Substitutions in a minibinder against an Actinomycetes primase/polymerase domain protein

The target is a DNA primase/polymerase bifunctional N-terminal domain-containing protein from Actinomycetes.

Target sequence: MSRNTNAPTEVRAPHDPLARESRTSLPALQGALWLVRHGFPAFPADSPATPRCAGLHKTCDGSRGKHPAVAFTRAWTLDERKVHETFARGLRNPAVAVGACSGPDGTRLVVVDSDRPGAIEDVASARGEQWPPTMRVWTAKGHHDYLWAPAALRLGNGLGTLQGQFDGDVRAGNAYVIGPGALHASGVLYELDDPERPPVLAPSWLLDALVTKPTFAARRTRWRDASRPASSGVRGLVAFVLDSRPGDRNNRLFWAACRAAEDAQDGREDAQDALLAAAVQAGLSEREASATIRSAYNRTGATA

Starting binder sequence: DRDLSDEEFNREFNRTTNEIHEADAEFEDFLGEDFSPAELAAERREYRAFRRRKMRRLDRLMRRWLRRRRRRRRRR

This is the structural model for those sequences.
């Protein structure tokens, strides 16, 4: 154990406070140069070093240092001359256009954005896995881990089955991250953990988690006929579905399942099994009813 | 506060629910495209607001259904 990257309880300090002056006078420029030299498409974002947000938006939400200053899906660069023009005055934070970053063997960049030190390692540990050493950028609150994923997976910003289990975000596809050499609004620099460590392939358990849509099938209890008493709210939903006629069964079930999903999110009784039984009794196939309930639960979770 | 006929209720409930299905499908298609985080956030906000309004309308229709069902049970 030559290095302890998971030091207990303390907020992590910058990893090499003595190297900042020996490396250059412009951390944003040096970070952007490093990025493009290593194949990471860079673009300018707002910097808290300027008096006004440079973000490309009509209304600023008040966050400084994280808003793209350009249409980043089209206005990224791998050209060092462009980097010098854009970052030489230290008025912009470097950022990475994640979806534009092609890796080896048909891979695409995915970045795991932990909101606290070790958040993704905790997820791996809870699954009996180890988090691989990979390219890491320390942020003010946590870290960004850069990984390669097969482009054919078409990953996006969804958390899949990590939803509710991971203290952070995943950035892929139509996404960006703030890069090394950026200045956080707190005054902390975004710093590479090890500039010689490239991204590794994402572990298969992570990819499986990201591509699997969250479902409530894992909450499935052994279905028993209507012998279990239901709450009064659940009885109303069941009655509504049972009253349906041809032509309105799916829509009634969809609405009832949306209400049941909201109740489940609030810790109230989960009516999913009772609604499935009611829908089948009303005349939907089990396959149709399950699909409608799953759709309602997924959409309600996404819009809450 | 007049009861809707069964036919009026079913028509309005289905129409409103189908508006939600269309919005859900349009937003799913939008998620599959390359858009900036700012563009995505704006579209998500509009989609959520629209969907919430339609869900509240369905809640109101559901309350009318319950009232009508109670009246029919009393008349038996």
């Amino acid at each position: 154990m030559s290095r302890n990257t998971n030091a207990p309880t303390e907020v992590r300090a910058p990893h090499d406070p003595l190297a900042r002056e020996s490396r250059t006078s412009l951390p944003a420029l040096q970070g952007a140069l490093w990025l493009v030299r290593h194949g990471f498409p860079a673009f300018p974002a707002d910097s808290p070093a300027t008096p006004r947000c440079a973000g490309l938006h009509k209304t600023c939400d008040g966050s400084r240092g994280k808003h793209p200053a350009v249409a980043f899906t089209r206005a990224w660069t791998l050209d060092e001359r462009k980097v010098h023009e854009t970052f030489a005055r230290g008025l912009r934070n470097p950022a990475v256009a994640v979806g534009a970053c092609s890796g080896p063997d048909g891979t695409r960049l995915v970045v795991v954005d932990s909101d606290r030190p070790g958040a993704i390692e905790d997820v791996a540990s809870a699954r009996g896995e180890q988090w691989p050493p990979t390219m890491r950028v320390w942020t003010a609150k946590g870290h960004h881990d850069y990984l390669w994923a097969p482009a054919a997976l078409r990953l996006g910003n969804g958390l899949g089955t990590l939803q509710g289990q991971f203290d952070g975000d995943v950035r892929a596809g139509n996404a960006y991250v703030i890069g090394p050499g950026a200045l956080h609004a707190s005054g902390v620099l975004y710093e590479l953990d090890d500039p010689e460590r490239p991204p590794v392939l994402a572990p298969s358990w992570l990819l499986d988690a990201l591509v699997t849509k969250p479902t409530f099938a894992a909450r499935r209890t052994r279905w028993r006929d209507a012998s279990r008493p239901a709450s009064s709210g659940v009885r109303g939903l069941v009655a509504f579905v049972l009253d349906s006629r041809p032509g309105d069964r799916n829509n009634r079930l969809f609405w009832a399942a949306c209400r049941a999903a909201e109740d489940a999110q609030d810790g109230r009784e989960d009516a999913q099994d009772a609604l499935l039984a009611a829908a089948v009794q009303a005349g939907l196939s089990e396959r149709e009813a399950s699909a409608t309930i799953r759709s309602a639960y997924n959409r309600t979770g996404a819009t809450a | 506060d007049r009861d809707l006929s069964d036919e009026e209720f079913n028509r309005e409930f289905n129409r409103t629910t189908n508006e939600i299905h269309e919005a859900d499908a349009e937003f799913e298609d939008f998620l599959g495209e390359d858009f900036s985080p700012a563009e995505l956030a704006a579209e998500r906000r509009e989609y959520r607001a629209f969907r919430r309004r339609k869900m509240r309308r369905l809640d109101r229709l559901m309350r009318r259904w319950l009232r009508r069902r109670r009246r029919r049970r009393r008349r038996r």

All structures and binding outcomes here come from prediction, and none has been measured.

Is the Asp24Tyr mutant a better binder than the parent sequence, at this point the starting design? No, it is predicted to be a poorer one. Asp24, in the binder's first helix, rests against the target's Arg299, whereas the tyrosine mutant cannot be placed on the target with confidence. A short acidic side chain probably suits this spot better than a bulky ring.

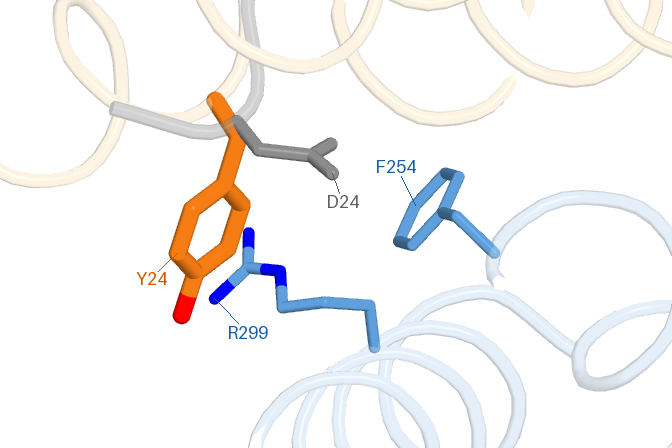
Asp24Tyr beside the target's Phe254 and Arg299, with the old side chain in gray, the new one in orange and target residues in blue. Only one of the repeated predictions is pictured each time, with dashes for its possible hydrogen bonds; the text goes by what most predictions agree on, which may be fewer bonds.

What is the verdict on Arg56Ala? Neutral, according to the prediction. Neither arginine nor alanine at this position in the binder's second helix keeps up a contact with the target. The pose shifts, but the long, charged side chain appears dispensable.

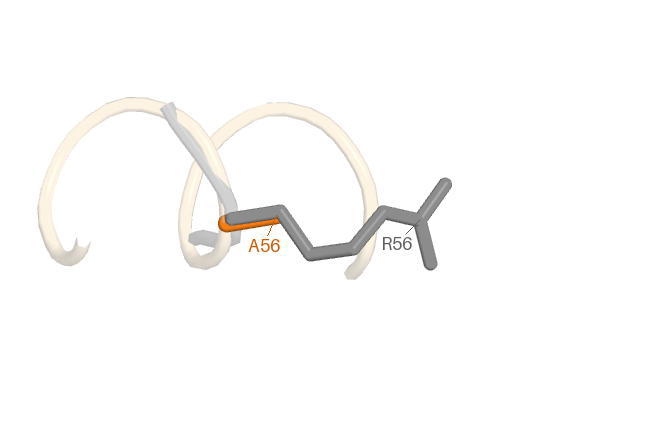
Arg56Ala, with no target residue near enough to be drawn.

Is the interaction with the target likely to be reinforced by Phe13Leu? No, it is likely to be severely undermined. Phe13, in the binder's first helix, lies against the target's Phe240, Arg252 and Trp255, and with leucine no reliable binding mode emerges. Leucine is hydrophobic too, so the site seems to need the broad, flat face of an aromatic ring.

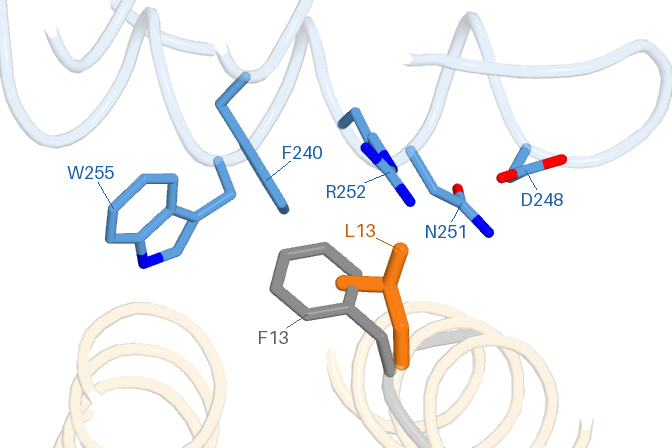
Phe13Leu among the target's Phe240, Asp248, Asn251, Arg252 and Trp255.

Does Asn14Glu damage binding to the target? It does; predicted binding suffers badly. Asn14, in the binder's first helix, touches the target's Asp248 and hydrogen-bonds to its Asn251, while the mutant has no dependable placement. Glutamate is longer and cannot donate a hydrogen bond as the amide can, which may explain the loss. A negative charge beside Asp248 could add to it.

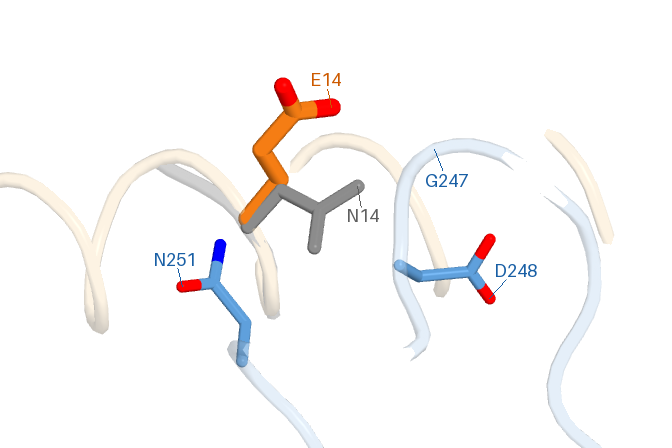
Asn14Glu next to the target's Gly247, Asp248 and Asn251.

Should Glu28Gln be avoided? Not necessarily; it is predicted to be neutral. Glu28, in the binder's first helix, forms a salt bridge with the target's Arg299. Glutamine gives up the charge but still leans on that arginine in a shifted pose, suggesting that the ion pair contributes little. The parent sequence keeps its glutamate.

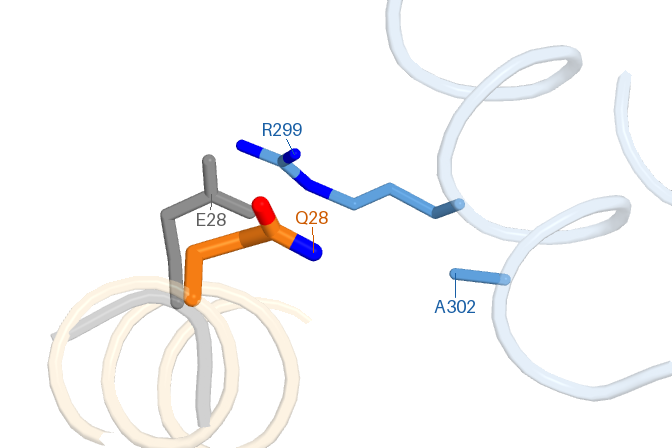
Glu28Gln with the target's Arg299 and Ala302.

Does the Leu40Phe mutant bind better than the parent sequence? No, the two are predicted to be on par. Leu40, in the binder's second helix, only grazes the target's Asn157, and phenylalanine finds no lasting partner. The pose moves and the binder's Asp24 gains a backbone-mediated hydrogen bond with the target's Arg299, to no net advantage, so leucine stays.

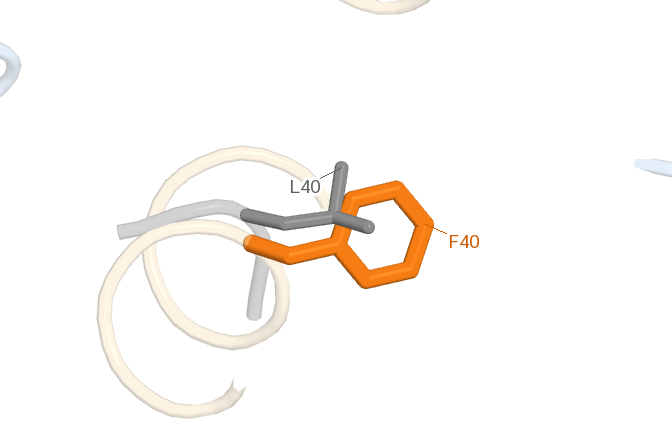
Leu40Phe, shown without target residues because none lies close enough.

What is the verdict on Phe35His? Neutral in the model. Phe35 sits in the loop between the binder's helices and just brushes the target's Asn174. In the altered pose, histidine has no consistent contact. With so little interaction to lose, a more polar ring seems to make no difference, and it is not adopted.

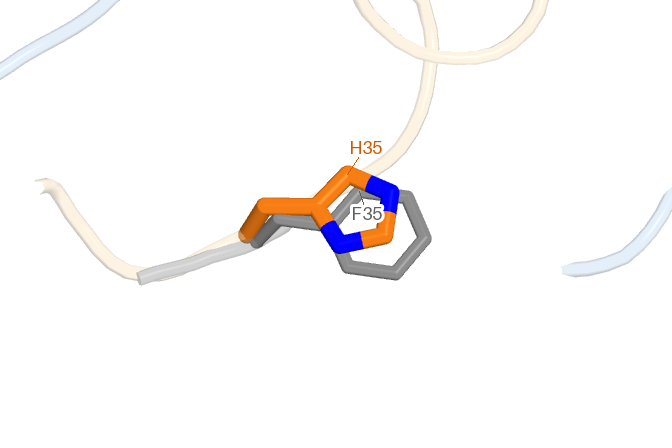
Phe35His, with no target residue within drawing range.

Is the interaction likely to be reinforced by Asn14Arg? No, it is likely to be greatly weakened. The binder's Asn14 sits against the target's Asp248 and hydrogen-bonds to Asn251. Arginine might seem a natural partner for the aspartate, yet the mutant yields no credible complex. Since both charges fare badly here, the compact size and hydrogen-bonding geometry of asparagine are probably what count.

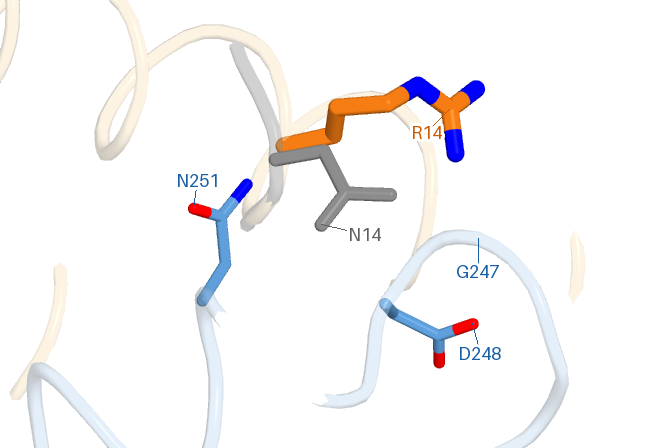
Asn14Arg beside the target's Gly247, Asp248 and Asn251.

Does Leu58Val harm binding? It does; binding is predicted to suffer. Leu58, in the binder's second helix, presses against the target's Trp255, and the valine mutant's position on the target is uncertain. Valine may be too short to reach the indole ring, and its branching close to the backbone is also less suited to a helix.

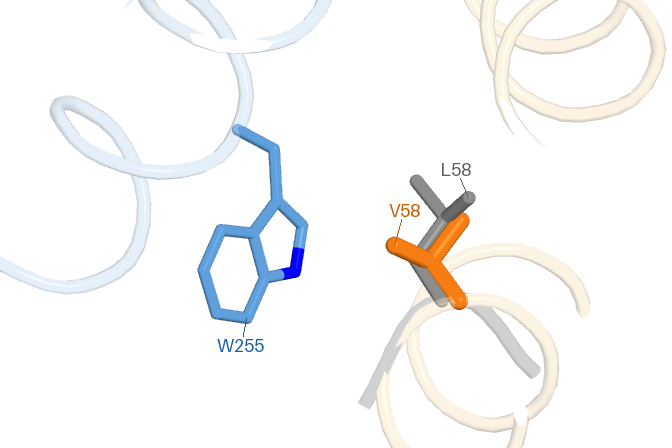
Leu58Val with the target's Trp255.

Should Asn10Ser be avoided? No, it boosts predicted binding. Asn10, in the binder's first helix, hydrogen-bonds to the target's Arg252, whereas serine nestles against the target's Asp248 and hydrogen-bonds to it instead. As the pose adjusts, the binder's Asp6 adds close packing with Arg245, its Phe9 meets Arg252, and its Asn14 gains a hydrogen bond to the backbone of Gly247. The smaller side chain plausibly lets the helix settle against this target loop. This mutant becomes the parent sequence.

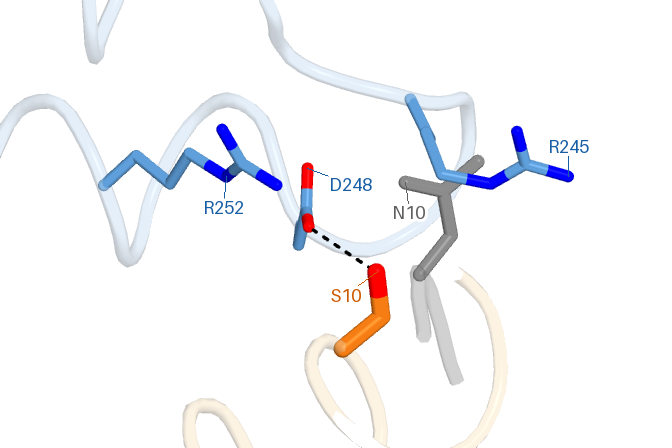
Asn10Ser among the target's Arg245, Asp248 and Arg252.

Is the Arg48Lys mutant a better binder than the new parent sequence? No, they are on par in the prediction. Arg48, in the binder's second helix, now only skims the target's Thr303 and Ala304, at the end of the target chain. Lysine lies against Thr303 in a shifted pose. Either long, basic side chain seems adequate, and arginine is retained.

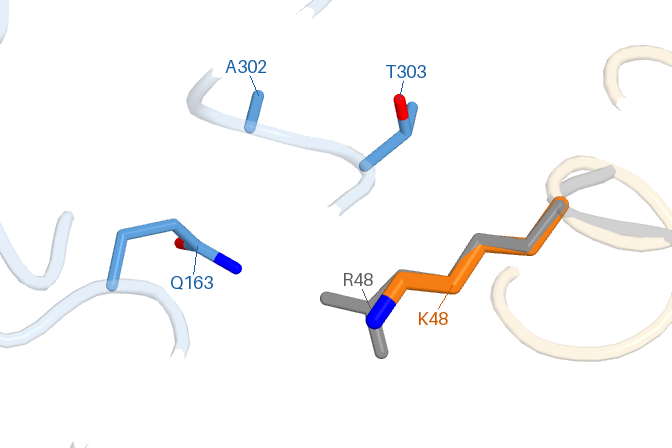
Arg48Lys near the target's Gln163, Ala302 and Thr303.

What is the verdict on Asp6Trp? It is predicted to be strongly detrimental. Asp6, near the beginning of the binder's first helix, lies against the target's Arg245 and forms a salt bridge with it. The tryptophan mutant has no trustworthy pose. Lost charge pairing, added bulk beside the target loop, or both could be responsible.

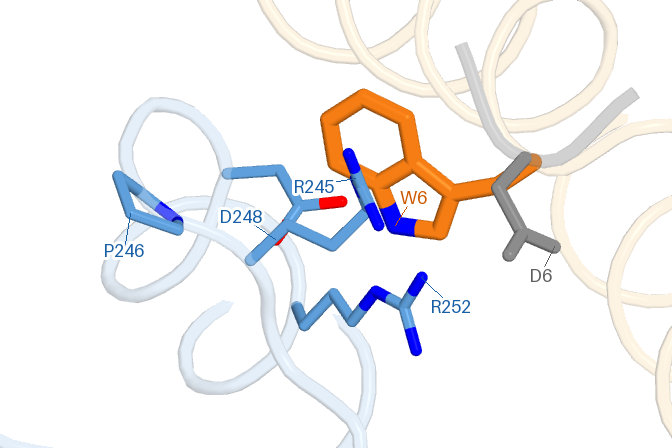
Asp6Trp with the target's Arg245, Pro246, Asp248 and Arg252.

Is the interaction likely to be reinforced by Phe9Tyr? No, it is likely to be left as is. Phe9, in the binder's first helix, contacts the target's Phe240 and Arg252. Tyrosine keeps only the Phe240 contact as the pose shifts. The ring-to-ring packing is probably the useful part, and the hydroxyl brings no evident benefit, so phenylalanine remains.

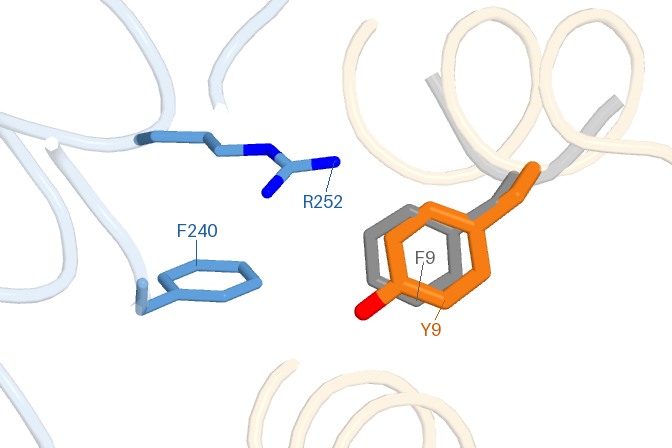
Phe9Tyr alongside the target's Phe240 and Arg252.

Does Tyr47His damage binding? It does; computed binding suffers. Tyr47, in the binder's second helix, rests on the target's Thr303, while histidine makes no stable contact. The pose changes and distant packing is lost too, between the binder's Phe9, Ser10 and Trp65 and the target's Arg252, Asp248 and Ala239, respectively. The larger ring may act as a prop that keeps the whole binder seated.

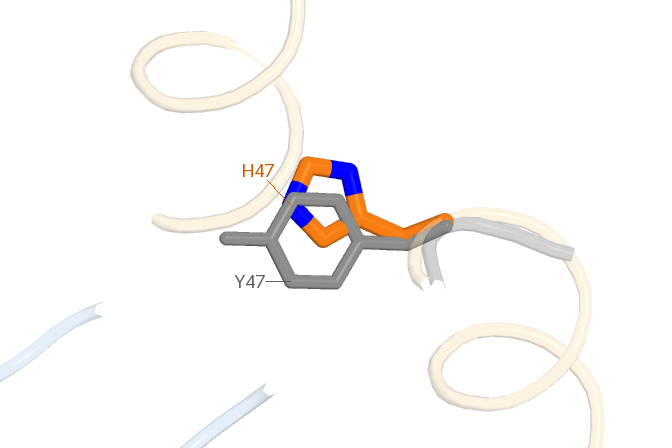
Tyr47His, with no target residue close enough to appear.

Should Asp24Glu be avoided? Yes, predicted binding drops. In the current parent sequence, the binder's Asp24 both touches the target's Arg299 and forms a salt bridge with it. Glutamate keeps the touch but loses the bridge, and a new contact between the binder's Asp34 and the target's Thr73 in the shifted pose does not compensate. Taken with the tyrosine mutant, this suggests that aspartate's short reach matters and that negative charge alone is not enough.

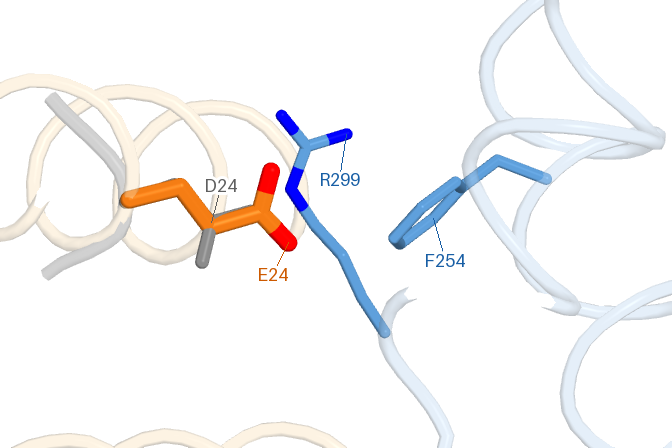
Asp24Glu beside the target's Phe254 and Arg299.

Is the Met62Tyr mutant a better binder than the parent sequence? Yes, it is predicted to be far better. Met62, in the binder's second helix, lies against the target's Phe240 and Trp255. Tyrosine keeps those contacts and extends to Gly236 and Leu237, packing against them and hydrogen-bonding to their backbone. It probably succeeds by pairing a ring suited to the aromatic patch with a hydroxyl that can anchor to the main chain. In the adjusted pose, the binder's Arg48 gains a hydrogen bond to the backbone of the target's Thr303, while its Met55 loses touch with the target's Arg259. This mutant becomes the parent sequence.

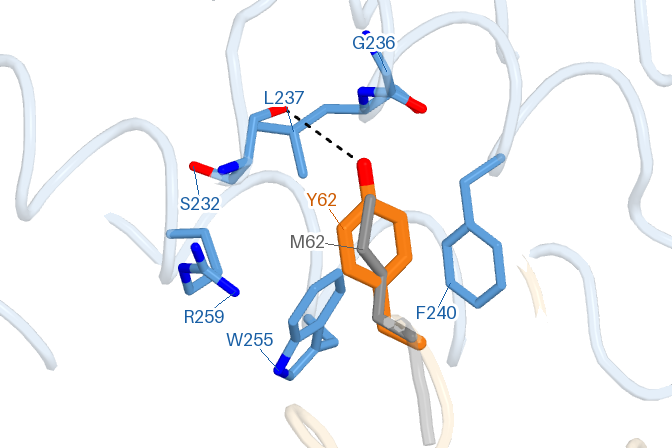
Met62Tyr among the target's Ser232, Gly236, Leu237, Phe240, Trp255 and Arg259.

What is the verdict on Phe13Arg? Highly detrimental, by prediction. The binder's Phe13 still sits against the target's Phe240, Arg252 and Trp255, and with arginine the complex cannot be modelled with confidence. As with leucine, losing the aromatic ring is the likely cause, perhaps compounded here by a positive charge next to Arg252.

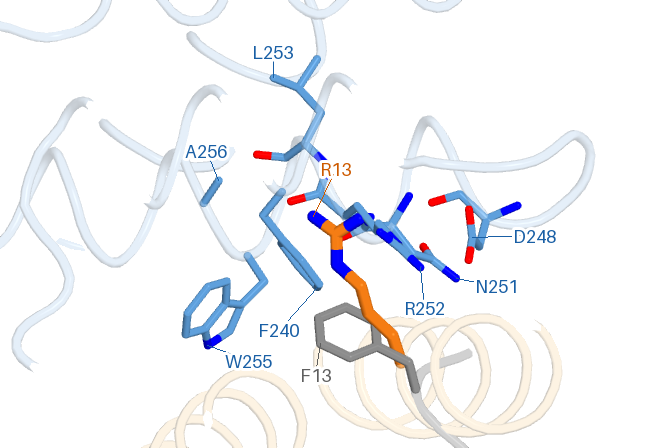
Phe13Arg with the target's Phe240, Asp248, Asn251, Arg252, Leu253, Trp255 and Ala256.

The best design overall carries Asn10Ser and Met62Tyr. It is predicted to bind far better than the starting design, and its interface is modelled with confidence.

Final binder sequence: DRDLSDEEFSREFNRTTNEIHEADAEFEDFLGEDFSPAELAAERREYRAFRRRKMRRLDRLYRRWLRRRRRRRRRR

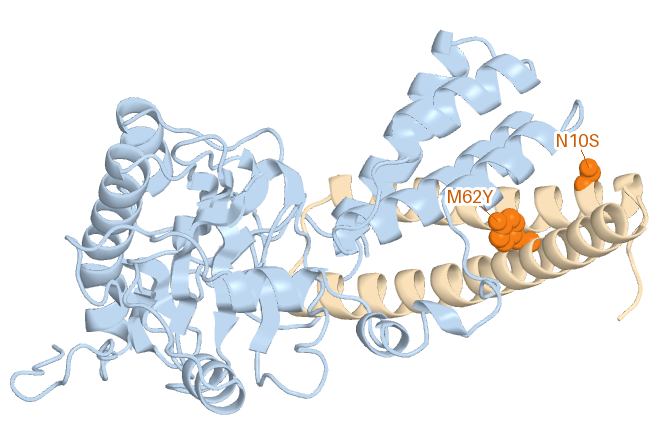
The whole final complex, with the target in pale blue, the binder in pale orange and the side chains that differ from the start as orange spheres.

What does this target want from a binder? The predictions favor aromatic and hydrophobic cover for the target's Phe240 and Trp255. That means phenylalanine at binder position 13, leucine at 58, phenylalanine or tyrosine at 9, and tyrosine at 62, where it also reaches the backbone of the target's Gly236 and Leu237. Along the target's Arg245, Gly247, Asp248 and Asn251, they favor compact polar side chains: the binder's Asp6, Ser10 and Asn14. Toward the end of the target chain, they favor the binder's Asp24 against Arg299 and its Tyr47 against Thr303. Other modelled contacts, including the binder's His21 with the target's Asn251 and Phe254, Asp59 with Trp255 and Arg259, and Trp65 with Phe240 and Asp243, are not tested by substitution.

The predictions argue against removing the ring at binder position 13, shrinking the side chains at 47 or 58, putting long charged residues at 14, or enlarging the aspartates at 6 and 24. Binder positions 28, 35, 40, 48 and 56 tolerate the substitutions tried but show no predicted gain from them.